The target is a bacterial DUF2958 domain-containing protein: MKLMTKELEKRFAEVGDQSQSSNPLIIAKFFAPSHSATWYATELDVENSICFGYVTGLAFDEWGTFSITELESLQLPFGLHVERDRFFKEIRFKELIKEQDIDLEHY

The starting binder is an antibody Fv: VH: EVQLVESGGGLVQPGGSLRLSCAASGFTFSDYAMTWVRQAPGKGLEWVSVIWTDGLTTYADSVKGRFTISRHNSKNTLFLQMNSLRAEDTAVYYCARRDSRTGLDVWGQGTTVTVSS VL: DIQMTQSPSSLSASVGDRVTITCRASQSIRNFLNWYQQKPGKAPKLLIFAASKLQTGAPSRFSGSGSGTDFTLTISSLQPEDFATYYCQQKFSFSAWTFGQGTKLEIK

Computed backbone of the complex, before any changes:
Amino acid sequence: MKLMTKELEKRFAEVGDQSQSSNPLIIAKFFAPSHSATWYATELDVENSICFGYVTGLAFDEWGTFSITELESLQLPFGLHVERDRFFKEIRFKELIKEQDIDLEHY
Amino acid sequence: EVQLVESGGGLVQPGGSLRLSCAASGFTFSDYAMTWVRQAPGKGLEWVSVIWTDGLTTYADSVKGRFTISRHNSKNTLFLQMNSLRAEDTAVYYCARRDSRTGLDVWGQGTTVTVSS
Amino acid sequence: DIQMTQSPSSLSASVGDRVTITCRASQSIRNFLNWYQQKPGKAPKLLIFAASKLQTGAPSRFSGSGSGTDFTLTISSLQPEDFATYYCQQKFSFSAWTFGQGTKLEIK
């Protein structure tokens, strides 16, 4: 499944660099349907297809980068692939934490 | 005394199979992603595969389709099943703990795989 | 994958020398760059993470600098036990944490 759209690329560009924010806007959500892994994207390097964001469900929840190309290439059980949550509404990081039980004790 | 110990290396013919094991101790194994890294004789380090705590796996293109990483959390053991082995798979295979904040912070001593006629 | 290129491939230096090894990424990796030391016959050991942060247990004579695409590992006063090969590694990719080809440091 193609995870990035022209609309999302435009939106990431409009929001721009969030590296100075303690409460960045989460613009997109990607998830592995057969697993608990979830990637919340706040920034996009469109030239390299790399996001910066918050990753949950893999190990300790952690800020980091992830390649959209790599996520698209993951082979999941039953022919599943990483998906973009098409119903995801943009949300500030601190609001996301309040809505979800995210463990932050490791920061 | 966080420790990783690899085993299962040996000599195998091209086209053969081998299963590597990595025994973990001194930490909560199920909380960490685990990885295999290999080093061909006289060469540099090459990332091979990662398995995360939810069972998600990824592979280097050079081994995709031939190698399978797996874990048994209750036995604190990581595995690498290597099929369709080739001469270029000859290497020391290291298992490593993947700490998402820092990096590959704990390594085993490695196990040697030799693929030769 | 992000390509990591180290320079030089090898060097010789004397005990007490200041040694500099460089690493270049094929694209910006911000500060997501690690350094490892590997002594002959041994497993690699994490020295530096986040480009400049010293790993617990690593000697303070090791330091790292850089961001974006160009990074440097410095040994302020070379010791006999520093004879090793040094690898940079990008941690910018989600899973494919690729290594540079290594820099072999030989003690004169």
């Amino acid at each position: 499944m193609k995870l990035m759209t022209k609309e999302l690329e435009k939106r990431f560009a409009e929001v721009g660099d969030q590296s100075q924010s303690s409460n960045p806007l989460i613009i997109a959500k990607f998830f592995a349907p057969s697993h608990s892994a979830t990637w919340y994207a706040t920034e996009l390097d469109v030239e390299n297809s790399i996001c910066f964001g918050y990753v949950t469900g893999l190990a300790f929840d952690e800020w980091g980068t992830f390649s959209i190309t790599e996520l698209e290439s993951l082979q999941l059980p039953f022919g599943l692939h990483v998906e973009r949550d098409r119903f995801f509404k943009e949300i500030r990081f601190k609001e996301l934490i309040k809505e979800q039980d995210i463990d932050l004790e490791h920061y | 005394e966080v420790q990783l110990v690899e085993s299962g290396g040996g000599l195998v013919q091209p086209g053969g199979s081998l299963r590597l094991s990595c025994a973990a101790s001194g930490f909560t194994f199920s909380d960490y992603a685990m990885t295999w890294v290999r080093q061909a004789p006289g060469k540099g380090l090459e990332w091979v595969s990662v398995i995360w705590t939810d069972g998600l796996t990824t592979y280097a293109d050079s081994v995709k389709g031939r190698f399978t990483i797996s874990r048994h959390n209750s036995k604190n053991t990581l595995f690498l099943q290597m099929n369709s082995l080739r001469a270029e798979d000859t290497a020391v295979y290291y298992c490593a703990r993947r700490d998402s904040r820092t990096g590959l912070d704990v390594w085993g001593q490695g196990t040697t795989v030799t693929v030769s006629s | 994958d992000i390509q990591m290129t180290q320079s030089p491939s090898s060097l010789s230096a004397s005990v007490g020398d200041r040694v500099t090894i460089t690493c270049r990424a094929s694209q910006s990796i911000r500060n997501f760059l690690n350094w490892y030391q590997q002594k002959p016959g041994k497993a690699p050991k994490l020295l530096i993470f986040a480009a400049s942060k010293l790993q617990t247990g690593a000697p303070s004579r090791f330091s790292g600098s850089g961001s974006g695409t160009d990074f440097t590992l410095t040994i302020s006063s070379l010791q006999p036990e520093d004879f090793a090969t040094y690898y940079c590694q990008q941690k910018f990719s989600f899973s494919a944490w690729t290594f540079g080809q290594g820099t072999k440091l030989e003690i004169k």

The site spans target strands carrying Trp39, Glu43, Phe52, Glu62 and Thr65, a hydrophobic loop from Leu58 to Phe60, and neighboring residues such as His35 and Leu74. The heavy chain initially covers the loop, while the light chain lies mainly along the strands.

All structures and binding effects described here are predictions rather than measurements. Residues are numbered sequentially along each chain, and each mutant is compared with its parent, the best design so far.

Does heavy-chain Asp54Ala/light-chain Phe94Pro weaken the interaction? Yes, it is predicted to. In the parent, Asp54 hydrogen-bonds to the target backbone at Ser36 and Ala37, and Phe94 rests among target Trp39, Leu58, Phe66 and Leu71. The mutant cannot be placed reliably. Alanine lacks the polar group and proline the aromatic ring, so either could be responsible.

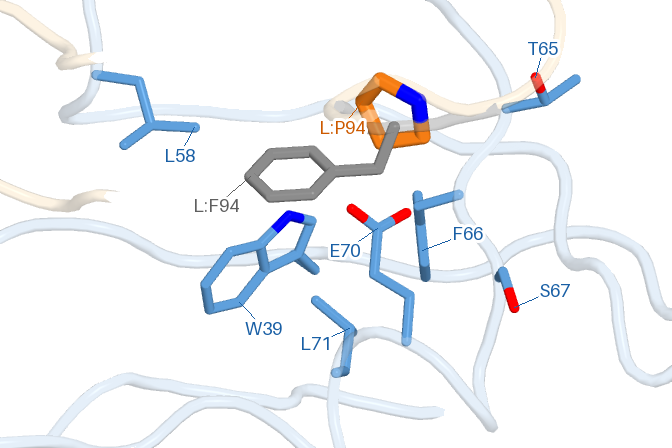
Light-chain Phe94Pro overlaid on the parent's pose, with the old side chain gray, the new one orange, and target residues including Trp39 and Phe66 blue. Here and below, any dashes link polar atoms that lie close in one sampled model; a bond that most other predictions lack is treated as absent in the text.

Can you tell whether heavy-chain Ser100Asp/Arg101Tyr improves or worsens binding? It worsens predicted binding. In CDR-H3, Ser100 lies against target Glu62, while Arg101 has no steady partner. The mutant's position is uncertain, but aspartate beside glutamate suggests repulsion, perhaps compounded by losing arginine's positive charge.

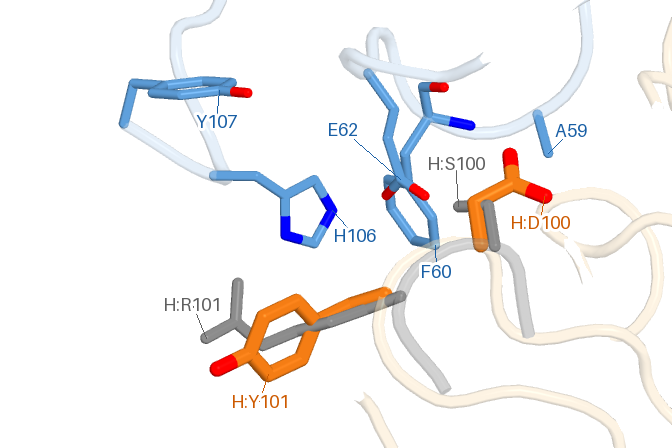
Heavy-chain Ser100Asp/Arg101Tyr with target Phe60, Glu62, His106 and Tyr107.

Which better describes heavy-chain Leu56Trp, a stronger binder than the parent or a weaker one? A stronger one, by prediction, and it becomes the parent. This CDR-H2 position keeps target Leu58 and Leu74 but loses Trp39; the broad indole may cover the leucines better. Elsewhere, light-chain Phe94 trades target Trp39 for Val55 and Glu62, and heavy-chain Asp54 gives up its hydrogen bonds.

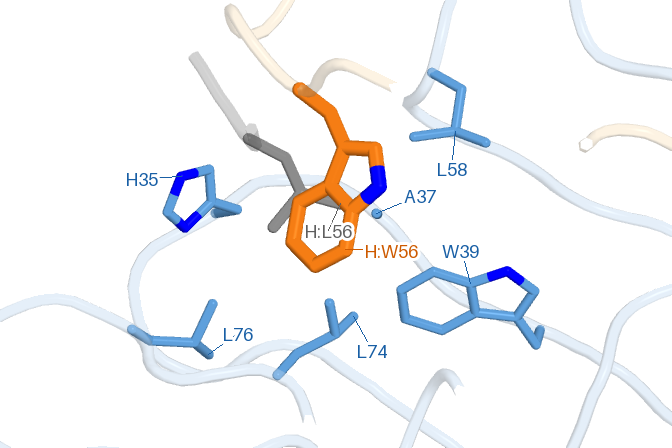
Heavy-chain Leu56Trp with target Trp39, Leu58 and Leu74.

Does light-chain Phe94Leu weaken the interaction? No, the modelled interaction tightens, and the substitution is kept. Both versions of this CDR-L3 residue contact target Val55, Glu62 and Gly64 and share a backbone hydrogen bond with Thr65. Leucine loses target Trp63, so the contacts do not explain the gain, though a smaller side chain may fit more easily.

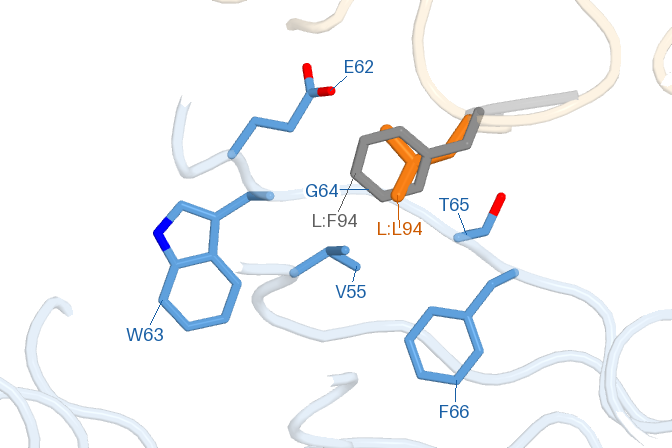
Light-chain Phe94Leu with target Val55, Glu62 and Thr65.

Does heavy-chain Trp56Ala/Ser100Glu improve or worsen binding? It worsens computed binding greatly, leaving no dependable pose. In the current parent, Trp56 spans target Ala32, Trp39, Leu58, Leu74 and Leu76, a surface alanine could hardly cover. Ser100 touches target Phe60 and Glu62, where another acid may be repelled. The two effects cannot be separated.

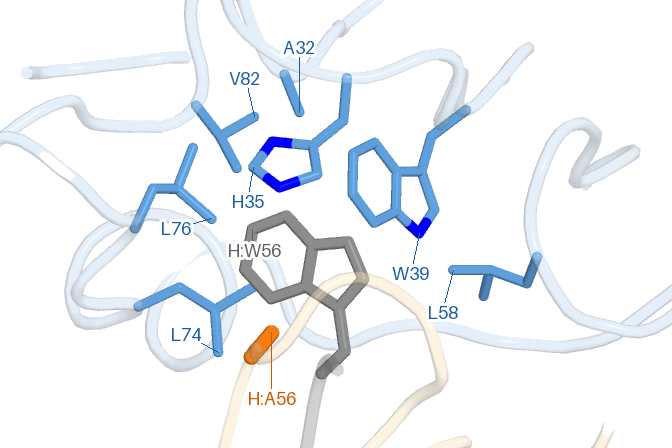
Heavy-chain Trp56Ala with target Trp39, Leu58, Leu74 and Leu76.

Is heavy-chain Trp52Val/light-chain Lys91Arg a stronger binder than the parent, or a weaker one? It is predicted to be stronger, and both substitutions carry forward. Trp52 leans on target Leu58, whereas valine meets Phe60. Lys91 only grazes target Glu62, whereas arginine forms a salt bridge with it. The new packing, the charge pair or both may help.

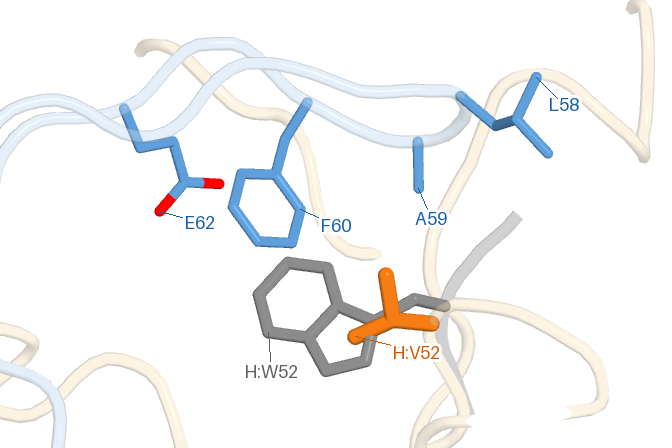
Heavy-chain Trp52Val with target Leu58 and Phe60.

Does heavy-chain Asp99Thr/light-chain Phe92Trp weaken the interaction? Yes, severely in the model. Tryptophan preserves the packing against target Phe52 and Thr65 and the hydrogen bonds to Thr65. Position 99 swaps a faint contact with target Glu62 for one with Phe60, whose ring now meets heavy-chain Tyr32 instead of Val52. These modest shifts leave so large a loss unexplained.

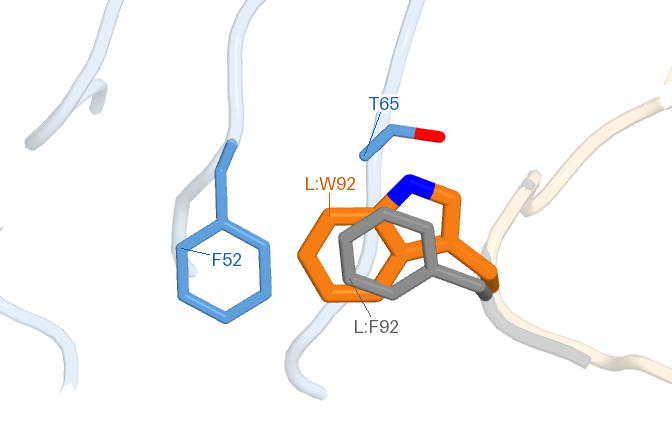
Light-chain Phe92Trp with target Phe52 and Thr65.

Can you tell whether heavy-chain Asp31Phe/Ala33Tyr improves or worsens binding? Predicted binding is much worse. In CDR-H1, position 31 only skims the target with either side chain. Ala33 sits against target Phe60, but tyrosine meets Leu58 instead, and Phe60 again passes from heavy-chain Val52 to Tyr32. The added bulk may disturb how the target loop is seated.

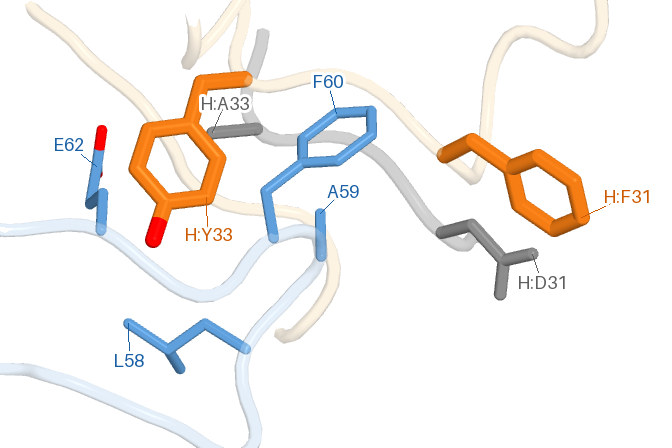
Heavy-chain Asp31Phe/Ala33Tyr with target Leu58, Ala59 and Phe60.

Which better describes light-chain Trp97Ile, stronger or weaker than the parent? Weaker, according to the prediction. Tryptophan just brushes target Glu62, and isoleucine makes no lasting contact. With so little direct contact at stake, the ring may matter more for supporting the antibody's own loops.

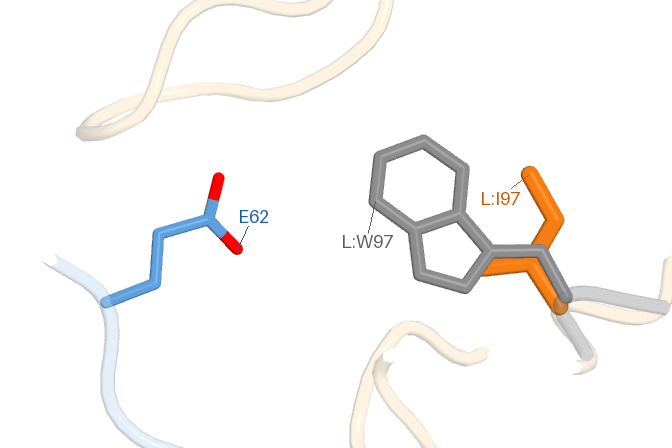
Light-chain Trp97Ile with target Glu62.

Does light-chain Arg30Tyr/Phe32Ile weaken the interaction? Yes, the predicted loss is large. In CDR-L1, Arg30 forms a salt bridge with target Glu43 and touches Ser19 and Phe52, while Phe32 lies against target Phe52 and Trp63. No reliable pose emerges, plausibly because the charge at 30 and the ring at 32 disappear together.

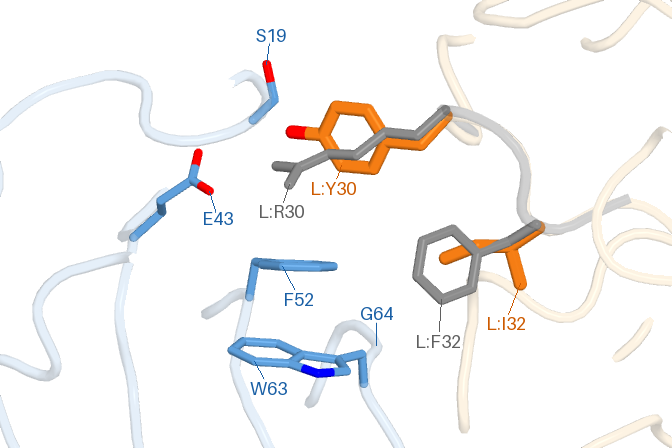
Light-chain Arg30Tyr/Phe32Ile overlaid on the parent's pose, with target Glu43, Phe52 and Trp63.

Does heavy-chain Ser100Thr/light-chain Ser93Leu improve or worsen binding? It sharply worsens modelled binding. Threonine retains target Phe60 and Glu62, and position 93 goes from a marginal contact with target Thr65 to a hydrogen bond through its backbone. The contacts do not account for the loss, and an extra hydrogen bond is evidently no guarantee of improvement.

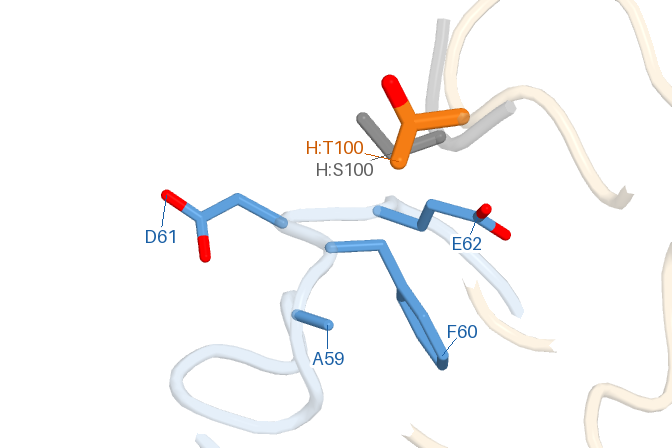
Heavy-chain Ser100Thr with target Phe60, Asp61 and Glu62.

Is heavy-chain Arg101His a stronger binder or a weaker one? Neither; it is expected to bind about equally, and the parent stays. Neither side chain engages the target steadily, which may explain the tolerance.

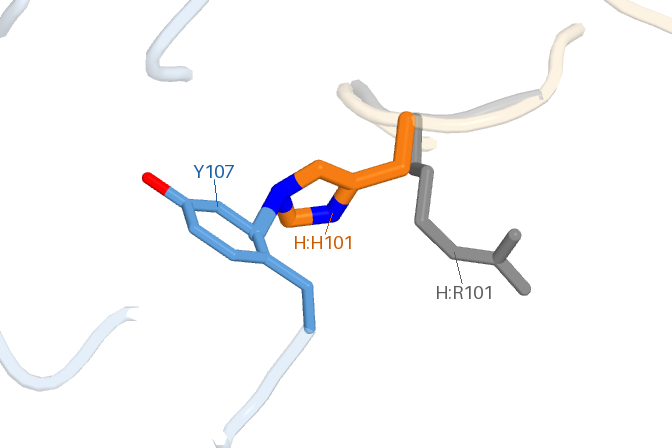
Heavy-chain Arg101His with target Tyr107.

Does heavy-chain Thr53Leu weaken the interaction? No, the computed interaction is essentially unaffected. Leucine settles against target Leu58, which threonine scarcely reaches in this parent, but the added hydrophobic contact brings no clear benefit. Threonine is retained.

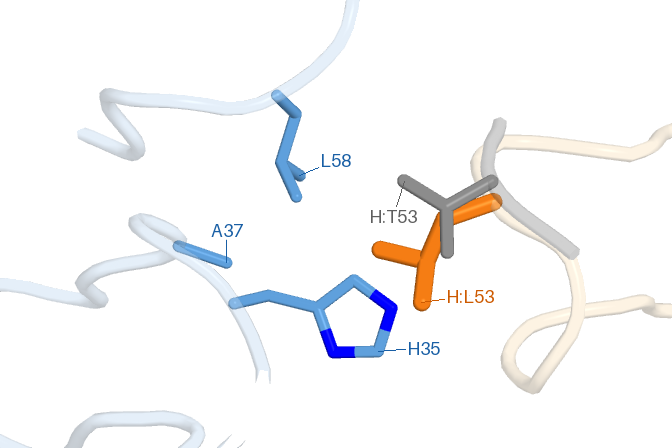
Heavy-chain Thr53Leu with target His35, Ala37 and Leu58.

Can you tell whether heavy-chain Tyr32Asn/light-chain Arg30Ser improves or worsens binding? It worsens predicted binding substantially, and the mutant has no trustworthy placement. Tyr32 makes only a glancing contact with target Ala59, whereas Arg30 pairs with target Glu43. Losing that salt bridge is the likelier cause, although this pair cannot establish it.

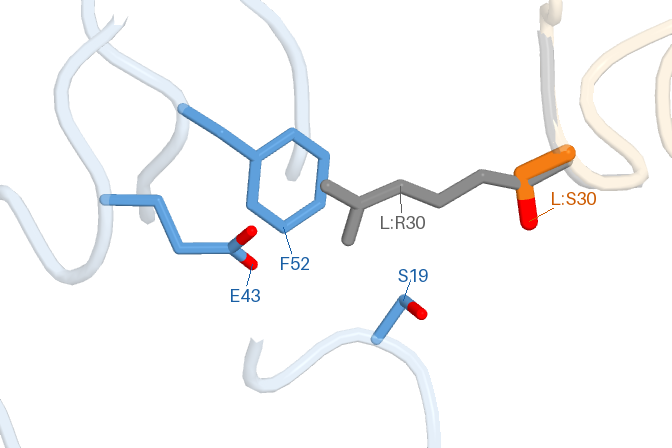
Light-chain Arg30Ser overlaid on the parent's pose, with target Ser19, Glu43 and Phe52.

Which better describes light-chain Arg30Leu/Phe32Leu, a stronger binder or a weaker one? A far weaker one in the prediction, again without a settled pose. Leucines could offer hydrophobic surface to target Phe52 and Trp63, but they supply neither a charge for Glu43 nor a flat ring. This patch seems to need more than hydrophobicity.

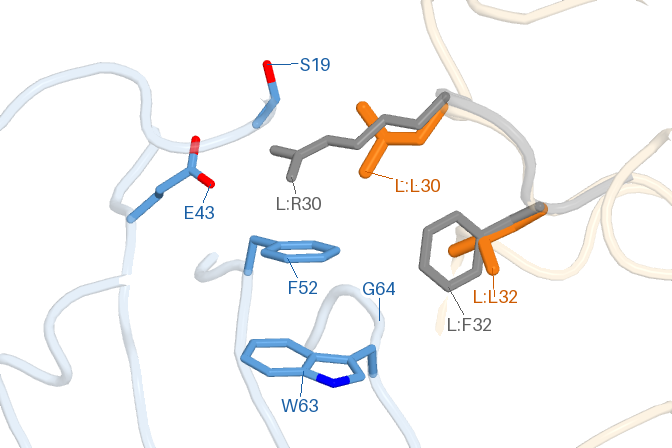
Light-chain Arg30Leu/Phe32Leu overlaid on the parent's pose, with target Glu43, Phe52 and Trp63.

Does heavy-chain Asp54Leu/light-chain Ser95Leu weaken the interaction? No, it is predicted to tighten, and this mutant becomes the parent. Asp54 has no steady contact by now, whereas Leu54 nestles among target Ala32, His35, Ala37, Leu58 and Leu76. Heavy-chain Thr53 also gains a hydrogen bond to the backbone of target Gly57, heavy-chain Trp56 reaches target Leu71, and light-chain Leu94 reaches target Phe60. These gains apparently outweigh losing the hydrogen bond from Ser95 to target Glu70.

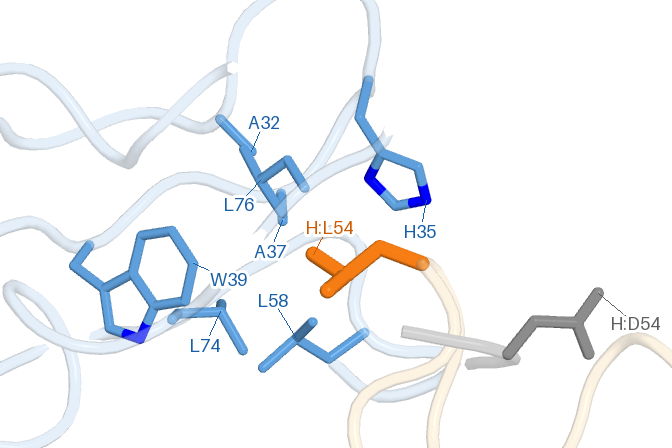
Heavy-chain Asp54Leu, with the previous binder overlaid on the new pose beside target His35, Ala37, Leu58 and Leu76.

Does light-chain Ser93Thr/Leu94His improve or worsen binding? Computed binding becomes much worse. Position 93 stays at the fringe of target Thr65. His94 keeps the backbone hydrogen bond but loses packing against target Trp63, Gly64 and Thr65, while heavy-chain Thr53 lets go of target Gly57 and Leu58. A polar ring may suit this spot poorly, though Thr93 could contribute.

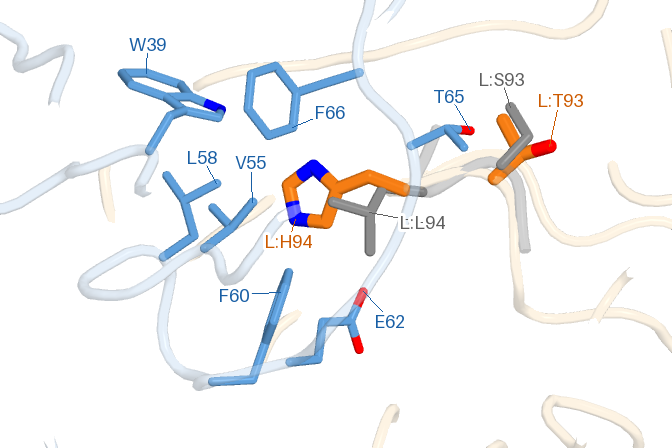
Light-chain Ser93Thr/Leu94His with target Val55, Phe60, Glu62 and Thr65.

Is heavy-chain Leu54Ala a stronger binder than the parent, or a weaker one? It is predicted to be far weaker. Alanine loses all of leucine's contacts, and neighboring Thr53 disengages from target Gly57, Leu58 and Ala59. This lone substitution supports the inference that filling the largely nonpolar pocket anchors CDR-H2.

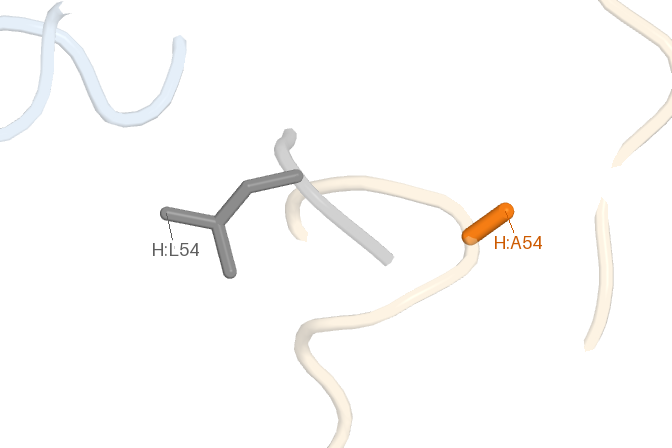
Heavy-chain Leu54Ala, with the parent overlaid on the new pose and no target residue close enough to draw.

The best design combines heavy-chain Trp52Val/Asp54Leu/Leu56Trp with light-chain Lys91Arg/Phe94Leu/Ser95Leu. Its interface is confidently modelled, and it is predicted to bind far better than the starting antibody.

Its sequence is: VH: EVQLVESGGGLVQPGGSLRLSCAASGFTFSDYAMTWVRQAPGKGLEWVSVIVTLGWTTYADSVKGRFTISRHNSKNTLFLQMNSLRAEDTAVYYCARRDSRTGLDVWGQGTTVTVSS VL: DIQMTQSPSSLSASVGDRVTITCRASQSIRNFLNWYQQKPGKAPKLLIFAASKLQTGAPSRFSGSGSGTDFTLTISSLQPEDFATYYCQQRFSLLAWTFGQGTKLEIK

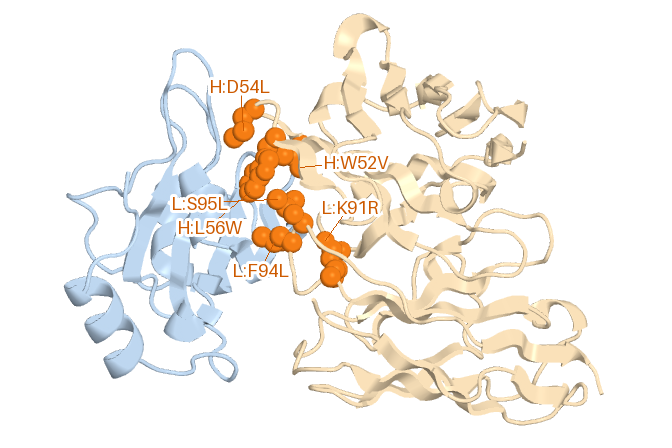
The final complex, with the target pale blue, the binder pale orange and the substituted side chains as orange spheres.

For this target, the predictions favor a hydrophobic CDR-H2: heavy-chain Leu54 in the pocket by target Ala37 and Leu76, a large Trp56 over target Leu58 and Leu74, and a compact Val52 beside target Phe60. In the light chain, they favor Leu94 over phenylalanine, with Leu94 and Phe92 hydrogen-bonding through their backbones to target Thr65, and aromatic Phe32 against target Phe52 and Trp63. They also favor positive charges opposite the target's acids: light-chain Arg30 at Glu43, and light-chain Arg91 with heavy-chain Arg98 at Glu62.

The predictions disfavor shrinking heavy-chain Leu54 to alanine or exchanging light-chain Trp97 for isoleucine. Less certainly, because the evidence comes from paired substitutions, they discourage replacing light-chain Arg30, putting proline or histidine at light-chain 94, and introducing alanine at heavy-chain 56, bulk at heavy-chain 33 or an acid at heavy-chain 100.